# Side-chain choices in a minibinder against an anti-sigma factor antagonist

The target was an anti-sigma factor antagonist, a type of protein that helps regulate bacterial transcription. Its binding site combined a largely nonpolar helical surface, bordered by charged residues, with neighboring loops.

Target sequence: MEAASRTGTPRVSRADRLSVETRPGRGPGTVVLTLDGELDHDTAEPLRDALETHSGVGRVVVDCSGLQFCDSTGLNLLLRARLRLLAAGGHVDLTGLRSPVDRIFEITGALKVFRVYEDVDAALAAPEA

Starting sequence of the 77-residue helical minibinder: SLYTPEVLREREEYLREFFASKGFFDVLYDIFVNELGMTPEQARARLRRVRRGLAELWLENFRRRVRERERRRRARQ

Predicted starting complex, target first:
Amino acid sequence: MEAASRTGTPRVSRADRLSVETRPGRGPGTVVLTLDGELDHDTAEPLRDALETHSGVGRVVVDCSGLQFCDSTGLNLLLRARLRLLAAGGHVDLTGLRSPVDRIFEITGALKVFRVYEDVDAALAAPEA
Amino acid sequence: SLYTPEVLREREEYLREFFASKGFFDVLYDIFVNELGMTPEQARARLRRVRRGLAELWLENFRRRVRERERRRRARQ
């Protein structure tokens, strides 16, 4: 019996395909999460952890400018975090959405429910709710 | 052939995950009804369009990947 044979192909390391960098934003209770790589069901844990850690802040700005892929798992994570922060009086804002990643947000209608900015500087310059 | 066993397996895996992503459509439904003011019937109709759009996006991306593989294979010759 070989455990590796029963599980099939070797797993791709999730840490190798997505990085999440956390830094303070401007203004009271703002955090910036900078994404780099691919966001999917295998790589979601770092982002899930960061969103949970900051679920009590007034504003989380997610910089997607380094994001190369996002599937329904990744989008669901962001939508759930948005609902969680809204319930506590906060917001999740997005920046830097680009082709082809922006297509899933457009198709699902998610662009209608997020505040979306061109980049982090634009998001941080905007009035807080 | 453009549809190798590996490509077909990848497609089946994506489609399985797409349809098994239960929480995703529930979250969208709640947003449509509770935030965007849709009736349950309107929200369900919108979700059918979302599902179709996502399937079409996957097919579009699949065809692009196939063309890229062919371009790279020819460039090596």

All structures and effects on binding described here were computed, not measured. Each design was made from the running best and compared with it.

## The binder's first two helices

Design 1 changed F to L at position 24, in binder helix 2, and predicted binding improved. The phenylalanine had rested against target S72, L75, N76 and T108, and leucine kept all but T108. The backbone of neighboring binder G23 gained a hydrogen bond to target R80, although binder E17 came near the like charge of target D71. A smaller side chain that was still nonpolar may have let the helix settle more comfortably. L24 was carried forward.

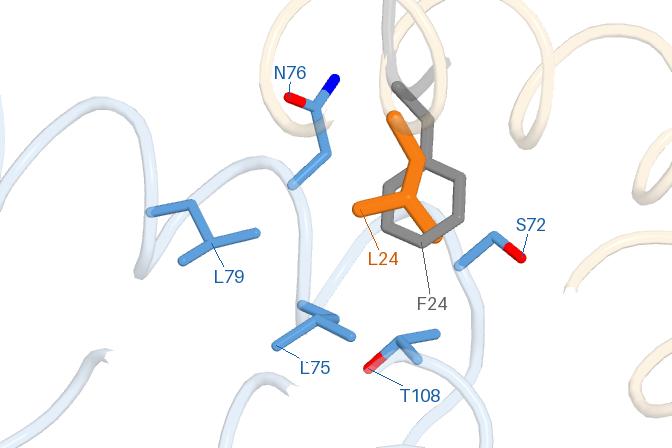
F to L at position 24, with the old side chain in gray, the new one in orange, and target S72, L75, N76, L79 and T108 in blue. Here and below, any dashes link polar atoms that lie close in one sampled model; only those that persist from model to model count as bonds in the text.

Design 2 combined F to S at position 18 with F to Y at position 32, and it improved predicted binding. In binder helix 1, F18 had made no lasting target contact, while serine brushed target S72. In helix 2, F32 had only grazed target T108, whereas tyrosine, with its added hydroxyl, formed a hydrogen bond to that residue's backbone. Target I107 also gained a backbone hydrogen bond from binder R46 and contact with binder V50. Either substitution could have been responsible, and both were kept.

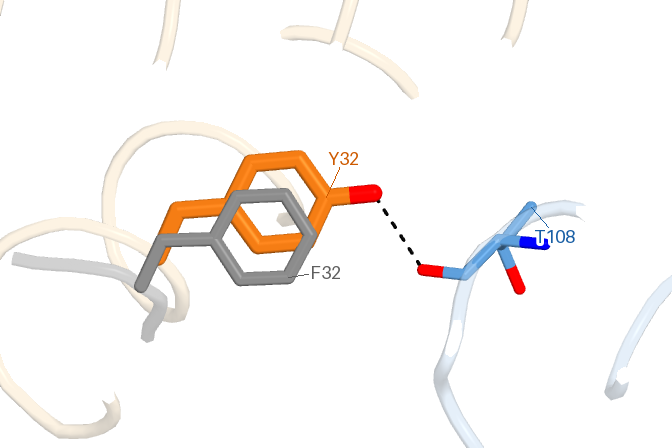
F to Y at position 32, beside target T108.

## Helix 3 and the target's loops

In design 3, R to H at position 65 reduced predicted binding. The arginine had no stable partner at this stage, while histidine hydrogen-bonded to target E38 and lay against E38, Q68 and F69. Farther along helix 3, however, binder V50 and L57 both lost contact with target I107. The new polar contact may have come at the expense of nonpolar packing, and R65 stayed.

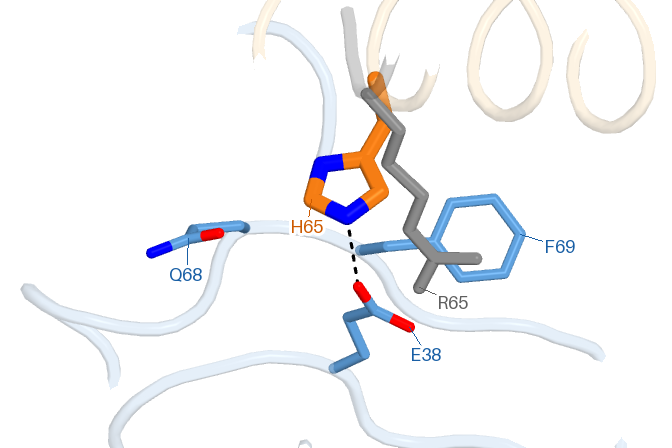
R to H at position 65 near target E38, Q68 and F69, with the old binder laid onto the new pose.

Design 4, N to E at position 61, improved predicted binding. Both side chains leaned on target F69, so the contacts at this position did not explain the gain. E61 joined L24, S18 and Y32 in the running best.

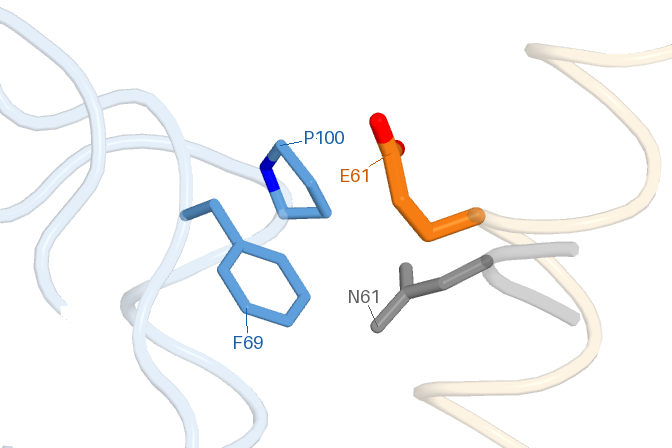
N to E at position 61, with target F69 and P100.

With R to N at position 65 in design 5, predicted binding was greatly reduced. In the running best, R65 now formed a salt bridge with target E38, whereas the shorter, neutral asparagine found no steady partner. Binder S18 and A20 also lost the backbone hydrogen bonds they had by then formed with target S72, suggesting that the damage spread beyond the salt bridge. Arginine was retained.

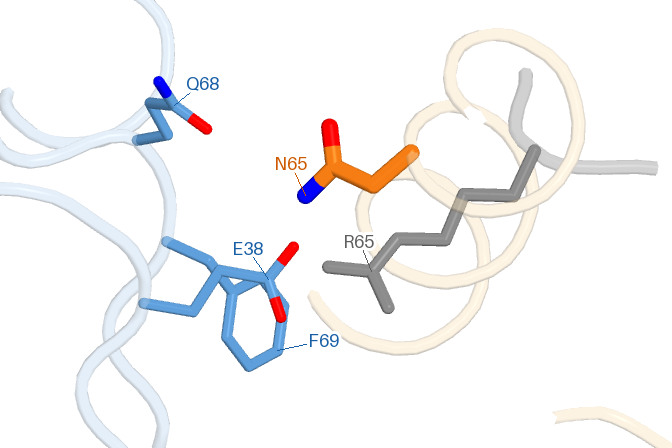
R to N at position 65, with target E38, Q68 and F69.

## The helical face and its margins

Design 6 paired L to H at position 24 with Y to Q at position 32, and predicted binding fell sharply. Histidine made hydrogen bonds with target S72 and N76 but gave up leucine's packing against L75 and N76. Glutamine only skimmed target T108, without tyrosine's bond to the backbone. Binder S18, A20 and S21 also lost backbone hydrogen bonds to target S72. The costs of the two substitutions could not be separated, and neither was kept.

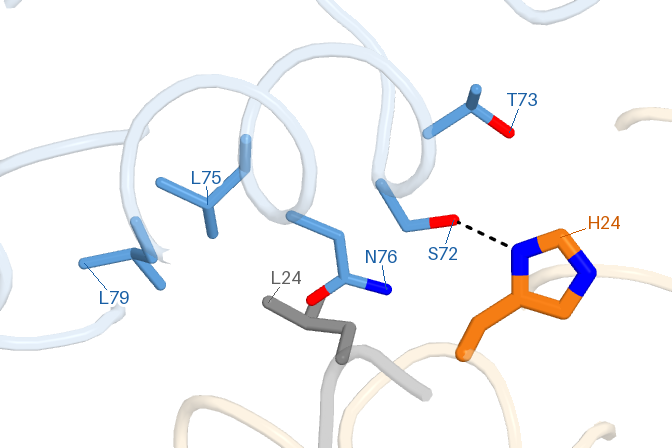
L to H at position 24, among target S72, T73, L75, N76 and L79.

Design 7 introduced Y to S at position 14 and E to F at position 35, which together greatly reduced predicted binding. Binder Y14 had packed against target F69, a contact that the small serine did not maintain. Binder E35 had formed a salt bridge with target R82, while the uncharged phenylalanine merely brushed R82 and L86. Either loss could have mattered, and both substitutions were dropped.

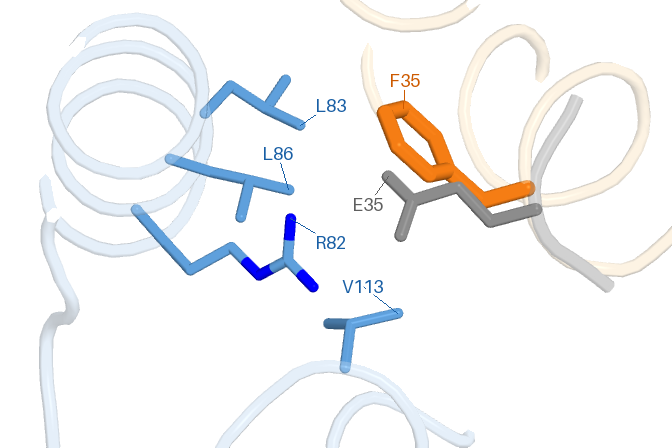
E to F at position 35, with target R82, L83, L86 and V113.

In design 8, L to I at position 54 caused a large reduction in predicted binding. From helix 3, leucine had reached target I104, I107 and T108, but isoleucine reached only I104. Backbone hydrogen bonds to target S72 were lost as well. The two side chains are equal in size, but isoleucine branches closer to the backbone, so shape was the likely cause. L54 remained.

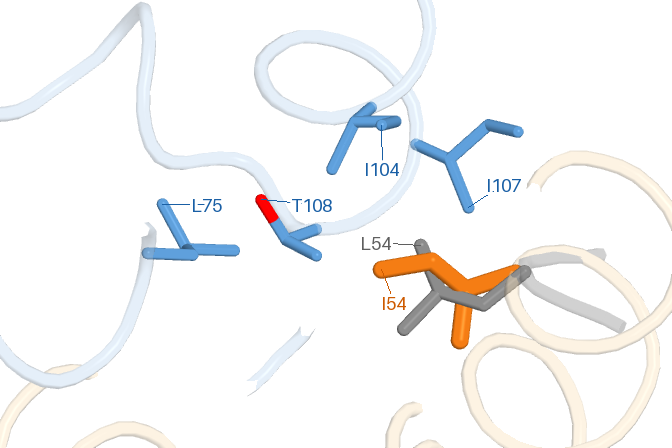
L to I at position 54, with target L75, I104, I107 and T108.

Design 9 changed L to F at position 24 and R to M at position 46, and predicted binding was much reduced. Phenylalanine touched the same target residues as leucine. Methionine removed a positive charge near target K112, but it lost arginine's hydrogen bond to the I107 backbone and made only glancing contact with I107, T108 and G109. Backbone bonds to target S72 again disappeared. Design 1 had favored leucine over phenylalanine, so methionine could not be assigned the whole loss. The running best stood.

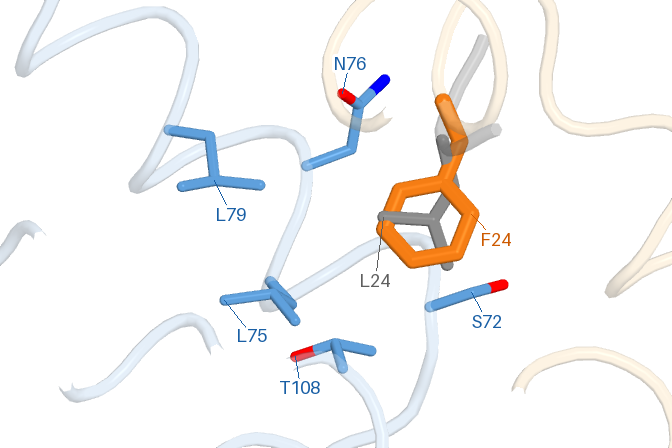
L to F at position 24, with target S72, L75, N76, L79 and T108.

## Around target F69 and S72

Predicted binding was reduced in design 10, which changed W to M at position 58. The tryptophan in helix 3 had spanned target F69, D71, S72 and I104 and hydrogen-bonded to the backbone of C70. Methionine, lacking both the broad ring and its NH donor, retained only F69 and D71. Binder S18, A20 and S21 lost backbone bonds to target S72 too, so the ring may have helped hold this region together. W58 was kept.

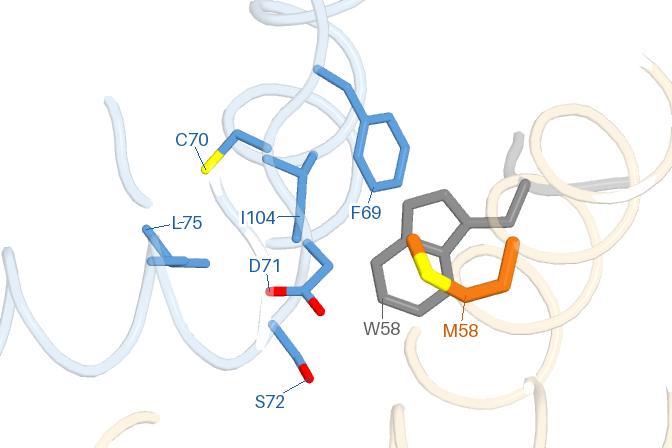
W to M at position 58, with target F69, C70, D71, S72, L75 and I104.

Design 11, L to Q at position 24, greatly reduced predicted binding. Like histidine, glutamine formed hydrogen bonds with target S72 and N76 while losing contact with L75. The binder shifted on the target, and helix 1 picked up contacts with target F69 and D71 as backbone bonds to S72 broke. This single substitution suggested that polar bonds were a poor exchange for leucine's nonpolar fit, and it was discarded.

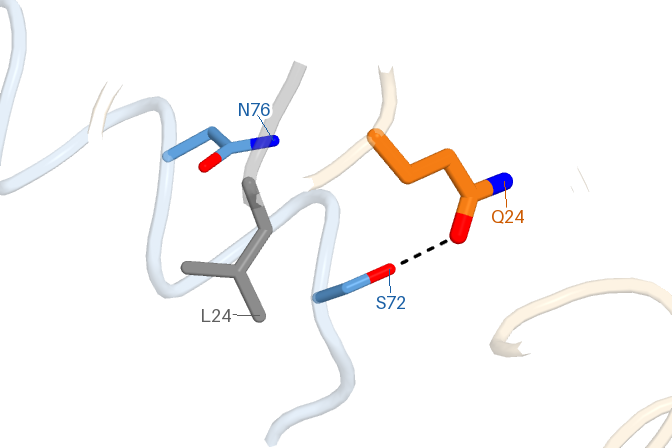
L to Q at position 24 near target S72 and N76, with the old binder laid onto the new pose.

Changing Y to F at position 14 in design 12 improved predicted binding. Both rings sat against target F69, and the contacts offered no clear explanation. One possibility was that the ring supplied the useful packing, while tyrosine's hydroxyl was costly to withdraw from water. F14 entered the running best.

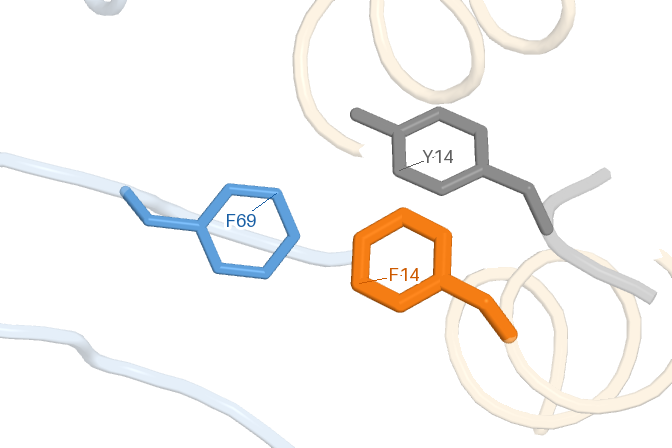
Y to F at position 14, beside target F69.

## The binder's outer end and helix 1 region

Design 13 changed R to K at position 72 of the binder and left predicted binding essentially unchanged. Neither side chain, near the end of helix 3, held a lasting target contact, and the positive charge was preserved. The substitution was not adopted.

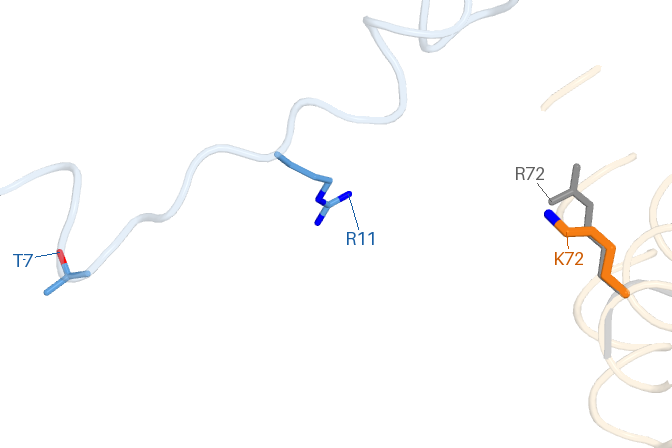
R to K at binder position 72, with target T7 and R11.

In design 14, S to Y at position 18 reduced predicted binding severely. Serine had hydrogen-bonded with target S72, including a bond between the two backbones, whereas tyrosine made no stable contact. Binder F14 also lost target F69, and binder S21 lost S72. Since phenylalanine here had likewise failed to engage, a bulky ring probably hindered the close approach of helix 1. S18 stayed.

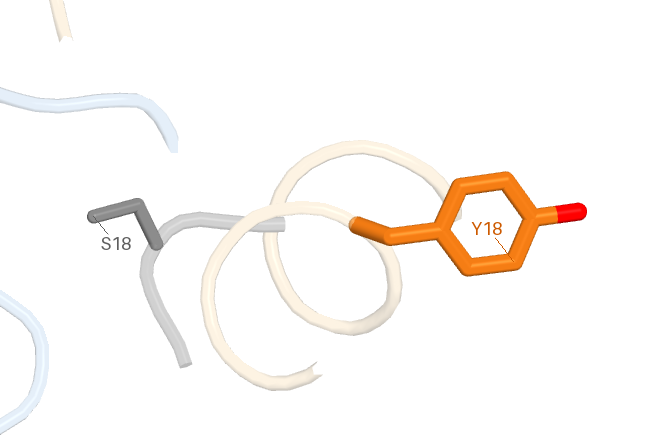
S to Y at position 18, with the old binder laid onto the new pose and no target residue close enough to be drawn.

Design 15 combined F to I at position 14 with R to Y at position 46, and predicted binding was greatly reduced. Isoleucine lost the contact with target F69, while tyrosine preserved a hydrogen bond to the target I107 backbone and removed the like charge near K112. Backbone bonds from binder A20 to target S72 and from binder G23 to target R80 also vanished. The missing ring at position 14 was a plausible cause, but it was not tested alone. Neither substitution was retained.

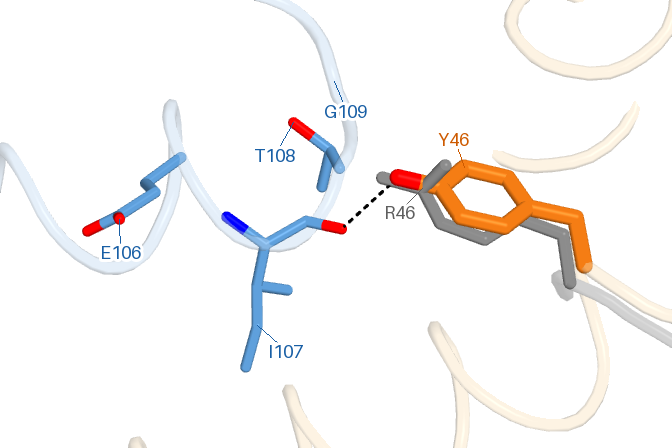
R to Y at position 46, with target E106, I107, T108 and G109.

Design 16 carried A to T at position 20 and G to D at position 23, and predicted binding was about the same. The two positions kept their backbone hydrogen bonds to target S72 and R80, respectively, and threonine added contact with target H41. Reliance on the backbone may have explained this tolerance. The running best was left as it was.

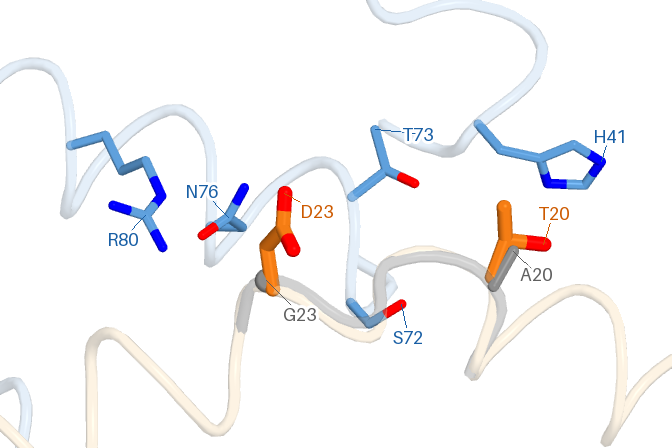
A to T at position 20 and G to D at position 23, with target H41, S72, T73, N76 and R80.

## The complete interface

The best design overall was design 12, which differed from the start by F14, S18, L24, Y32 and E61. Its predicted binding was greatly improved over the start, and its interface was modelled with confidence.

Final sequence: SLYTPEVLREREEFLRESFASKGLFDVLYDIYVNELGMTPEQARARLRRVRRGLAELWLEEFRRRVRERERRRRARQ

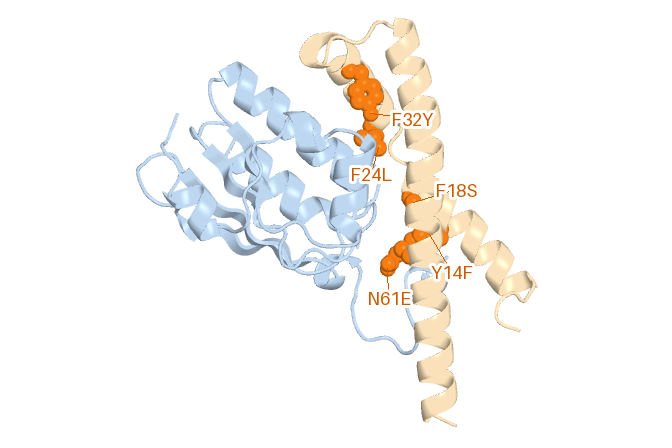
The final complex, with the target in pale blue, the binder in pale orange and the side chains that differ from the start as orange spheres.

On the target's helical face, the predictions favored well-fitted nonpolar side chains: leucine at binder position 24 against target L75, and leucine at 54 against I104, I107 and T108. Binder V27, L28, I31, V50 and L57 extended this surface but were never varied. Beside target F69 and S72, the predictions favored phenylalanine at binder position 14, tryptophan at 58, glutamate at 61 and a small residue, serine, at 18.

Polar contacts completed the favored interface. Binder R65 and E35 paired with target E38 and R82, while binder Y32 and R46 bonded to the backbone of target T108 and I107, although only position 65 among these was varied alone. The changes to avoid, by these predictions, were a polar or aromatic residue at binder position 24, a bulky ring at 18, isoleucine at 54, loss of the ring at 58 and probably at 14, and shorter replacements for arginine at 65. Most designs with reduced predicted binding also lost backbone hydrogen bonds to target S72, which marked those bonds as worth preserving.